# Antibody mutants against a Rhodocyclales flavin reductase like domain-containing protein

A glutamate flanked by isoleucines on a helix marked the centre of the site on the target, a flavin reductase like domain-containing protein from Rhodocyclales. All structures and effects on binding came from computation, not measurement.

Target sequence: MLSQTDFIGCSSLYECEVEAIAEHEHVPMSVAVVIGENLLTTQDGVLCLHKMVIEDIEHAIESHDHDKALRFAETYKFVSERHPLKPGSQSRH

Starting antibody Fv: VH: QVQLVQSGAEVKKPGSSVKVSCKASGDLFSTFGISWVRQAPGQGLEWMGGILPMLDTMNYAPKFQDTVTITADKSTNTVYMEMRSLRSEDTAVYYCASHRIRRRGEPKSAPWGQGTLVTVSS VL: QSALTQPASVSGSPGQSITISCTGTSSEFDDEYTISWYQQHPGKAPKLMIFDDSKRPSGVSNRFSGSKSGNTASLTISGLQVEDEADYYCSSLNIFEFIMVFGGGTKLTVL

A model of the two together, with the target as the first chain:
């Protein structure tokens, strides 16, 4: 038996990333995994993944769903670390 | 509806520092990001830096990198901008501003604070 | 000099339409960036008029419209009114790094 966690753990995608895609696209987690794997094949797809998570954060903020906003904020930090937009492009101060 | 209220005007001497506050009337988590923007007398708008409160991420324009620090206090719903080593050319009105990135629902406003005049003179 | 180029001034008569341009490079206009427009009356804080290239926030008249094509963004004000006389700024925001720049501003005079 493969669980959602086992399936996600065997790919380039973590459950939190798949949840963000599923939320953004209004699709089941299994469809979101396929979307995410396709996105990760190109730099434009990685850019799109970043956009999806940022938009999920903004939407959760506007809906006053602070728990969801925090969860997607953690997801974005994770996406930025594992799938950077540019080599050495992290900016912090 | 969120409103941004800034601390009052300051008069400072060259070489000193100033810390301007920007308090959200609602929850600070109700805004995606806060920028600090200044406007010298008779001049245009100049972006200094900003903060994403949910991400605890700050970024600065290169000109301000060494003299400006932006912080947030989530328990008081307040963002701060501290500017050090003040010079007379830093005399300006300093604004905090909220931002919108993208919207899949109703477009809400993104308010600015009322501005804080900082005068730097001997 | 600003990275975003705006005309220093534009003018129009009540009832006319006017357009303010904002021109940059791909470094301000590709898919990572969004364009916003701000209105500022003398002595007041700027007000957001357009975000995400063409969207109006609530409370902004539909006389104001934004567009973007290539490396040029445009703010169009239709049915010009005397109270539209103000300074107008465009901005470009990198939505991932949260870095932005402003245009130099345009003074709109209503005659």
């Amino acid at each position: 038996m493969l669980s959602q966690t086992d399936f996600i753990g065997c790919s380039s995608l973590y459950e939190c990333e798949v949840e963000a895609i599923a939320e953004h696209e209004h699709v089941p987690m299994s469809v979101a995994v396929v979307i995410g794997e396709n996105l990760l094949t190109t730099q434009d797809g990685v850019l799109c993944l970043h956009k999806m998570v940022i938009e999920d954060i903004e939407h959760a903020i506007e809906s006053h769903d602070h728990d969801k906003a925090l969860r997607f904020a953690e997801t974005y930090k994770f996406v930025s670390e594992r799938h950077p937009l540019k080599p050495g492009s992290q900016s912090r101060h | 509806q969120v409103q941004l209220v800034q601390s009052g005007a300051e008069v400072k001497k060259p070489g000193s520092s100033v810390k301007v506050s920007c308090k959200a009337s609602g929850d600070l988590f109700s805004t995606f990001g806060i920028s600090w923007v200044r406007q010298a007398p008779g001049q245009g708008l100049e972006w200094m830096g900003g903060i994403l409160p949910m991400l605890d991420t700050m970024n600065y324009a290169p000109k301000f990198q060494d003299t400006v620090t932006i912080t947030a206090d989530k328990s008081t719903n307040t963002v701060y901008m501290e500017m050090r080593s003040l010079r007379s050319e830093d005399t300006a009105v300093y604004y905090c501003a909220s931002h919108r990135i993208r919207r899949r629902g109703e477009p809400k406003s993104a308010p600015w604070g009322q501005g804080t005049l900082v005068t730097v003179s001997s | 000099q600003s990275a975003l180029t705006q005309p220093a001034s534009v003018s129009g008569s009540p009832g006319q339409s006017i357009t303010i341009s904002c021109t940059g490079t791909s470094s301000e206009f590709d898919d990572e960036y969004t364009i916003s427009w701000y209105q500022q009356h003398p002595g007041k804080a700027p007000k957001l008029m357009i975000f995400d290239d063409s969207k109006r926030p609530s409370g902004v008249s539909n006389r104001f419209s934004g567009s973007k094509s290539g490396n040029t963004a445009s703010l169009t004000i239709s049915g010009l009114q005397v109270e539209d006389e103000a300074d107008y700024y465009c901005s470009s925001l990198n939505i991932f790094e949260f870095i932005m720049v402003f245009g130099g501003g345009t003074k709109l005079t209503v005659l």

Numbering is sequential along each chain. Antibody residues are labelled heavy or light, and unlabelled residues are the target's.

At the start, that glutamate, E58, hydrogen-bonded to the CDR-H3 backbone, while the loop's arginines formed salt bridges with E55, D56, E58 and E62. Heavy F32, heavy M54, heavy L55 and light F96 covered the largely nonpolar surface alongside. This design served as the current lead until a mutant improved on it.

1. Heavy R100K with light D31Y left computed binding about level, and neither was kept. The lysine preserved the arginine's salt bridges to E58 and E62, and the tyrosine lay against L47 as the aspartate had.

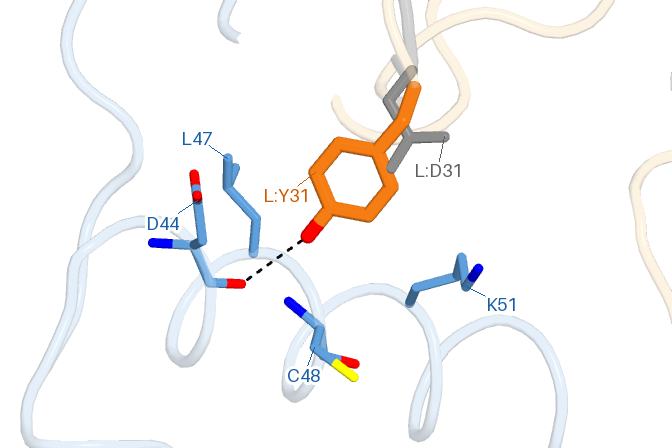
Light D31Y near D44, L47, C48 and K51, with the old side chain gray, the new one orange and target residues blue. Here and below, any dashes link polar atoms that lie close in one sampled model; the description keeps to bonds found in a majority of the models.

2. With heavy F29L, heavy F32P and light E32Y, computed binding went down. The mutant could not be placed reliably on the target. Heavy F32 had covered target I54, I57, E58 and I61, so replacing its ring with a backbone-constraining proline was a plausible cause.

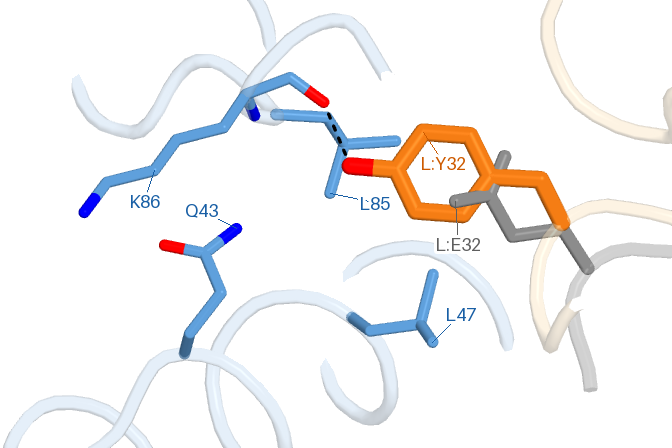
Light E32Y with Q43, L47, L85 and K86.

3. Heavy M54I and heavy R103S sent computed binding up, and this mutant became the current lead. The isoleucine retained methionine's contacts with I61, A69 and L70 and added I57 and A73, suggesting a closer hydrophobic fit. The serine replaced a salt bridge to E62 with a hydrogen bond. Either mutation could have been responsible.

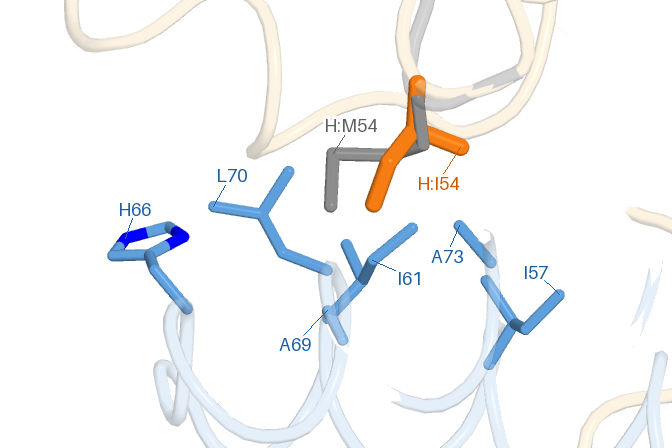
Heavy M54I among I57, I61, H66, A69, L70 and A73.

4. Heavy F29L, heavy L55F, heavy E106S and light E32R together took computed binding up, and all were carried forward. The leucine settled against H66, the phenylalanine reached I57 as heavy I54 left it, and the serine made no lasting contact. Light R32 exchanged a salt bridge with K86 for a hydrogen bond to its backbone. Heavy S30 also gained a hydrogen bond to H64.

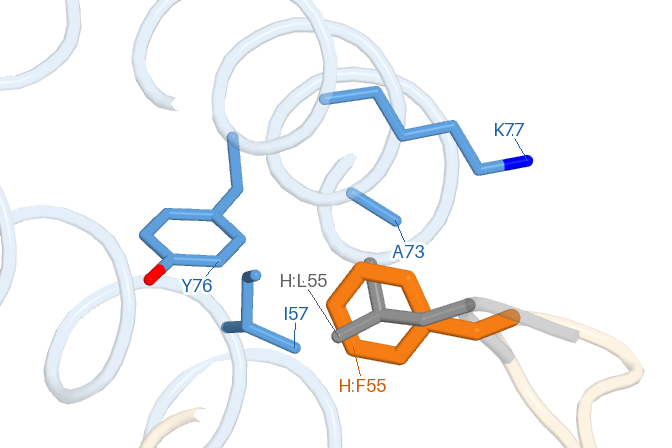
Heavy L55F with I57, A73, Y76 and K77.

5. Light D30S alone hardly moved computed binding and was not adopted. The aspartate had only grazed S89, and the serine had no stable partner. Elsewhere, heavy K108 gained a hydrogen bond to the E62 backbone while heavy S103 lost its bond to E62.

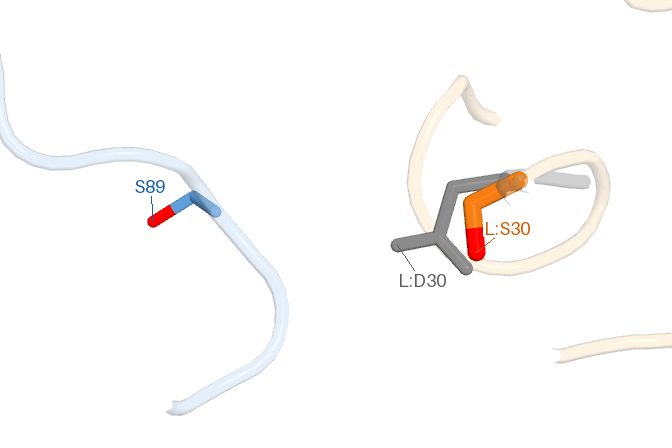
Light D30S beside S89.

6. After heavy F32Y, heavy I54R, light S26Q and light R32K, computed binding went down sharply. No dependable complex emerged. The arginine may have forced a charge into the nonpolar patch of I61, A69 and L70, though the tyrosine's added hydroxyl could also have fitted poorly.

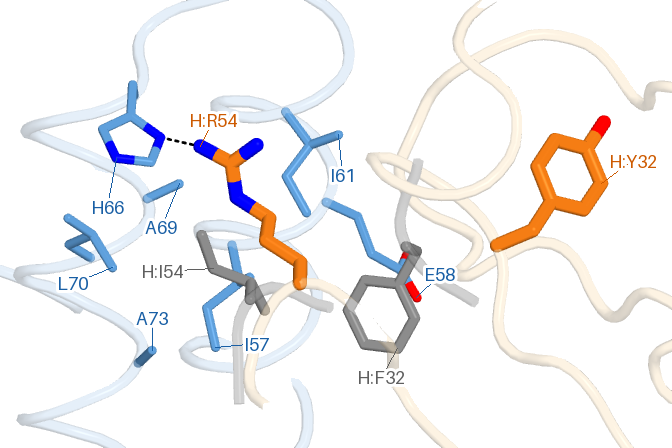
Heavy I54R and heavy F32Y with I57, E58, I61, H66, A69, L70 and A73.

7. Pairing heavy I101L with light F96Y brought computed binding down. The leucine kept the backbone hydrogen bond to E58. The tyrosine held most of the phenylalanine's contacts but lost Y76, and heavy R102 lost its salt bridge to E55. A more polar ring may have suited this surface less well.

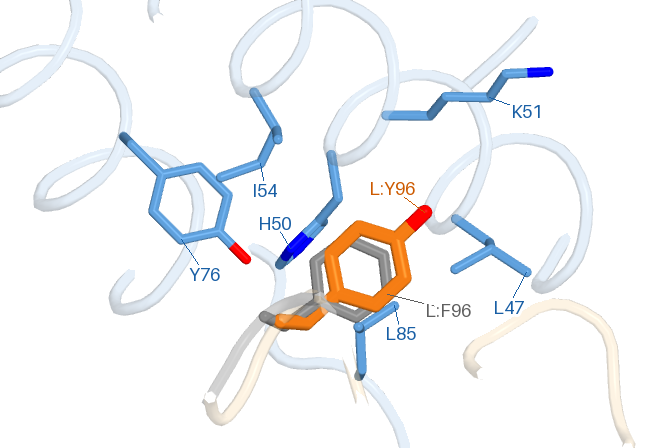
Light F96Y among target L47, H50, K51, I54, Y76 and L85.

8. For heavy F55V, heavy S103N and heavy S106M, computed binding went down. Where phenylalanine had spanned I57, A73, Y76 and K77, valine merely brushed A73, probably being too short. The asparagine gave up serine's hydrogen bonds to E58 and E62, and the methionine found no regular partner.

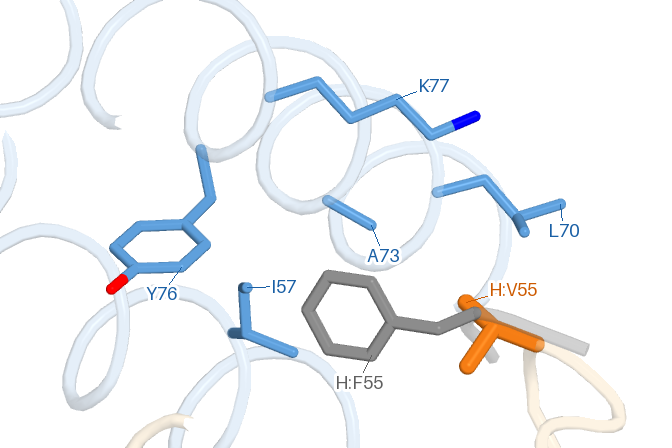
Heavy F55V with I57, L70, A73, Y76 and K77.

9. Heavy S30D by itself moved computed binding up and joined the current lead. Serine had hydrogen-bonded to H64, whereas aspartate bonded to both H64 and H66 and rested against H64. A carboxylate is a good acceptor for histidine, which apparently outweighed the loss of the bond between heavy S103 and E62.

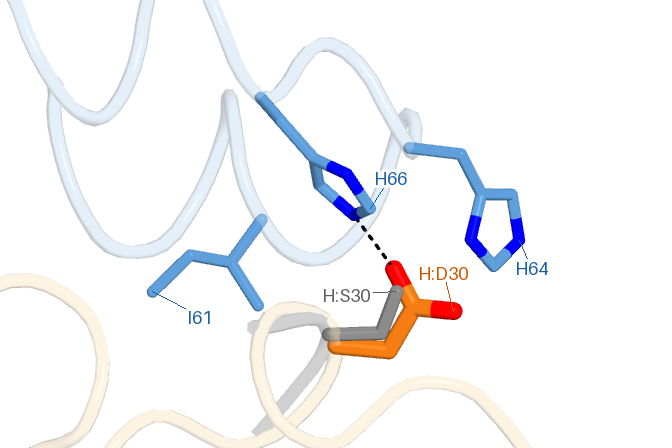
Heavy S30D with I61, H64 and H66.

10. Heavy D27Y, heavy F32A and heavy F55H drove computed binding far down. The tyrosine stayed on H66, but the alanine only skimmed E58 and I61. The histidine kept A73 and made a backbone hydrogen bond to K77, while losing I57 and Y76. Reduced hydrophobic cover was the likely reason.

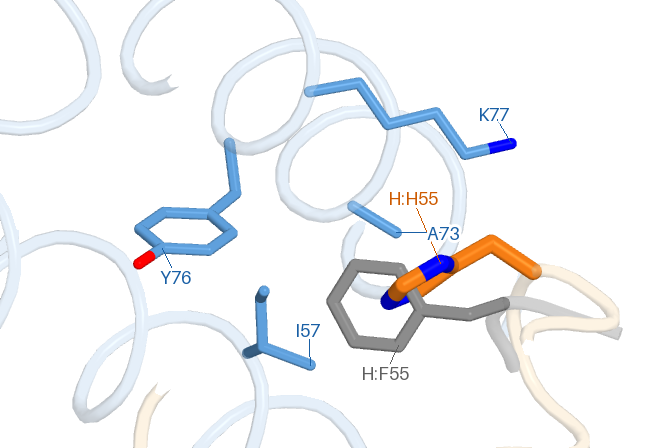
Heavy F55H with I57, A73, Y76 and K77.

11. With heavy I101L, light D30S and light Y33N, computed binding went up, and all were kept. The leucine maintained the backbone bond to E58, the serine now touched G88, and light position 33 still had no persistent contact. These contacts explained little, especially as light D30S alone had been neutral.

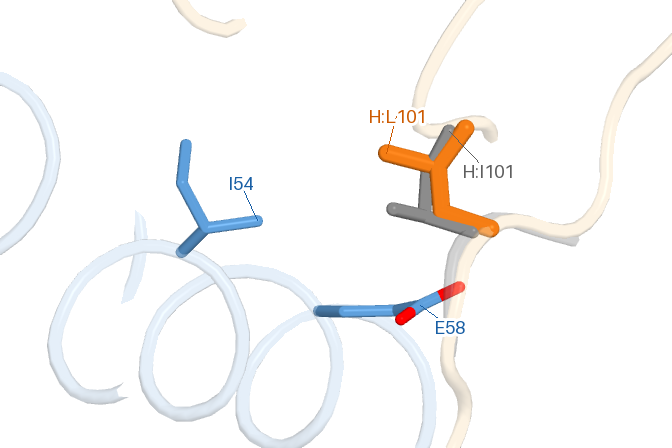
Heavy I101L beside target I54 and E58.

12. Heavy K108Q left computed binding essentially unchanged, so the current lead stood. The lysine had no lasting contact and the glutamine only brushed E62, consistent with a position at the rim of the interface.

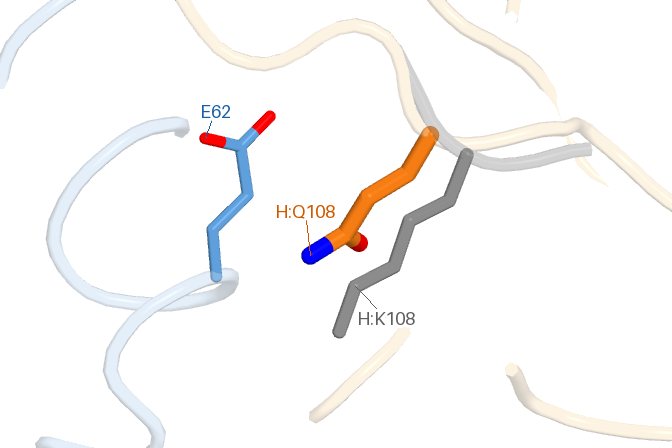
Heavy K108Q beside E62.

13. Under heavy D27Y and heavy F55I, computed binding went down. The tyrosine leaned on H66 as aspartate had, while the isoleucine kept A73 but lost I57 and Y76. Like valine, it branches close to the backbone and may have lacked the reach for this patch.

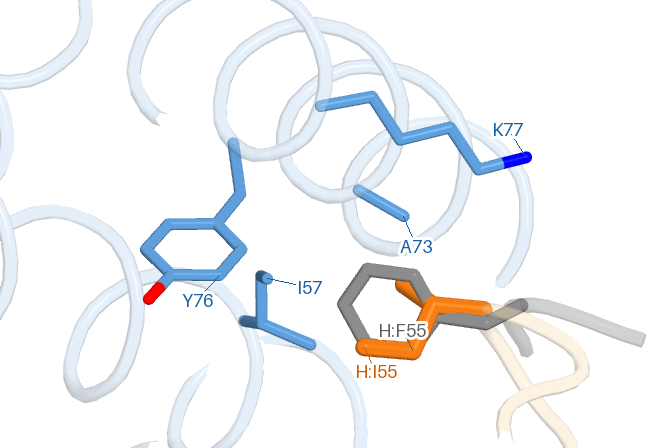
Heavy F55I with I57, A73, Y76 and K77.

14. Combining heavy L29K, light D31N, light R32F and light F96Y pushed computed binding steeply down. The lysine stayed on H66, but the light chain lost much of its modelled hold. The asparagine dropped hydrogen bonds to K51 and S89, the phenylalanine at light 32 kept only L85, and the tyrosine kept only H50. Heavy F32 also slipped off target I54.

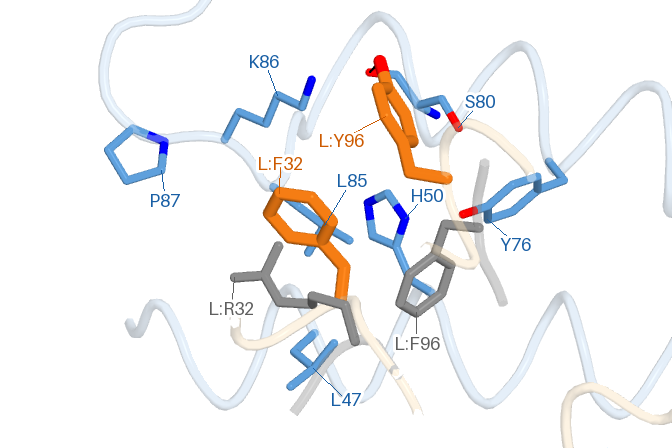
Light F96Y and light R32F with L47, H50, Y76, S80, L85, K86 and P87.

15. Heavy T31I plus light R32E held computed binding roughly steady, and neither was retained. Isoleucine, like threonine, scarcely reached I61. The glutamate kept L85 but lost L47, G88 and the bond to the K86 backbone, and heavy F32 left target I54. The contacts did not show why these losses cost so little.

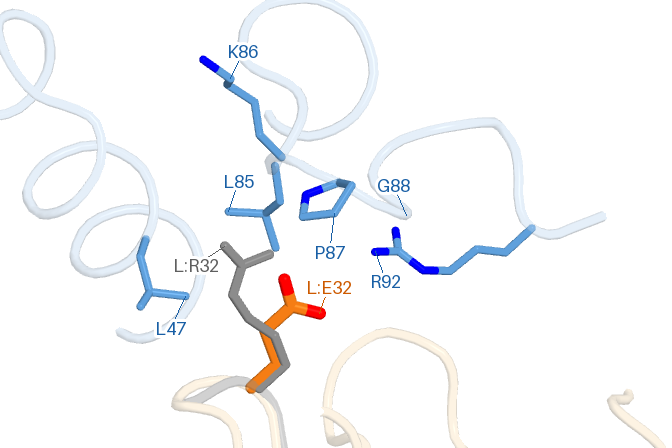
Light R32E with L47, L85, K86, P87, G88 and R92.

16. Heavy F32L and heavy I54L took computed binding down. The leucine at heavy 54 matched isoleucine's contacts, but the one at heavy 32 kept only I61, which pointed to the missing ring as the likelier cause. Light D31 also lost its backbone hydrogen bond to K51.

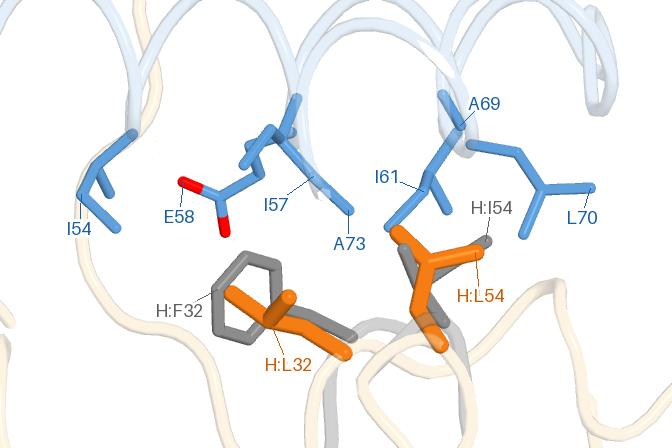
Heavy I54L and heavy F32L with target I54, I57, E58, I61, A69, L70 and A73.

17. On making heavy F55L and light M100Q, computed binding went up, and the mutant became the current lead. The restored leucine lay against A73, Y76 and K77, while heavy I54 shifted from I61 to I57 and heavy S103 gained a hydrogen bond to E58. Heavy R104 lost its salt bridge to D56, and light R32 left L85. Light 100 had no stable target contact before or after, so any effect there was presumably indirect.

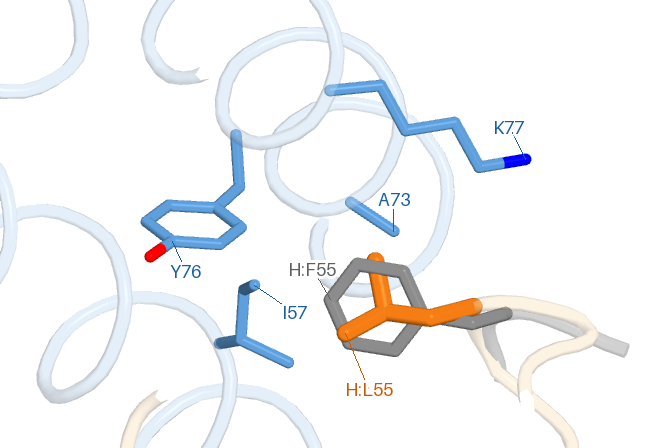
Heavy F55L with I57, A73, Y76 and K77.

18. Heavy D27E, heavy L55I, heavy R100K and light D31K sent computed binding a long way down. The modelled complex was too uncertain to interpret. Isoleucine at heavy 55 had accompanied an earlier decline, and lysine at light 31 might have been repelled by K51, but neither was tested alone.

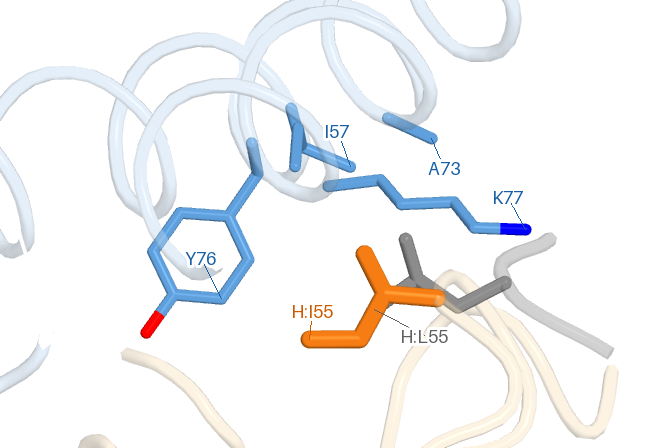
Heavy L55I with I57, A73, Y76 and K77.

The best design was mutant 17, with a confidently predicted interface and computed binding far above the start. It carried heavy F29L, S30D, M54I, I101L, R103S and E106S, and light D30S, E32R, Y33N and M100Q.

Final sequence: VH: QVQLVQSGAEVKKPGSSVKVSCKASGDLLDTFGISWVRQAPGQGLEWMGGILPILDTMNYAPKFQDTVTITADKSTNTVYMEMRSLRSEDTAVYYCASHRLRSRGSPKSAPWGQGTLVTVSS VL: QSALTQPASVSGSPGQSITISCTGTSSEFSDRNTISWYQQHPGKAPKLMIFDDSKRPSGVSNRFSGSKSGNTASLTISGLQVEDEADYYCSSLNIFEFIQVFGGGTKLTVL

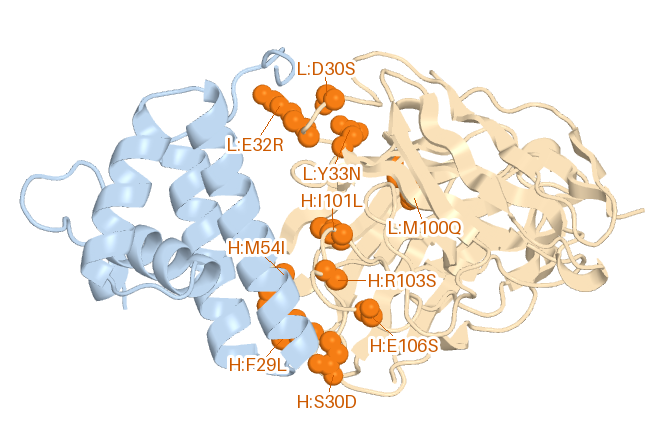
The whole final complex, with the target pale blue, the binder pale orange and side chains that differ from the start as orange spheres.

Against this target, the predictions favored hydrophobic cover of the helices: phenylalanine at heavy 32 over target I54, I57 and I61, isoleucine at heavy 54 against A69 and L70, leucine or phenylalanine at heavy 55 against A73 and Y76, and phenylalanine at light 96 by L47, H50 and L85. Around that core they favored aspartate at heavy 30 for H64 and H66, the only gain traced to a single mutation. The best designs also kept CDR-H3 backbone bonds to E58, serine at heavy 103, and positive side chains at heavy 100 and 102 facing E62 and E55.

The changes to avoid, all inferred from combined mutations, were smaller residues at heavy 32, a charge at heavy 54, beta-branched or polar residues at heavy 55, and tyrosine at light 96.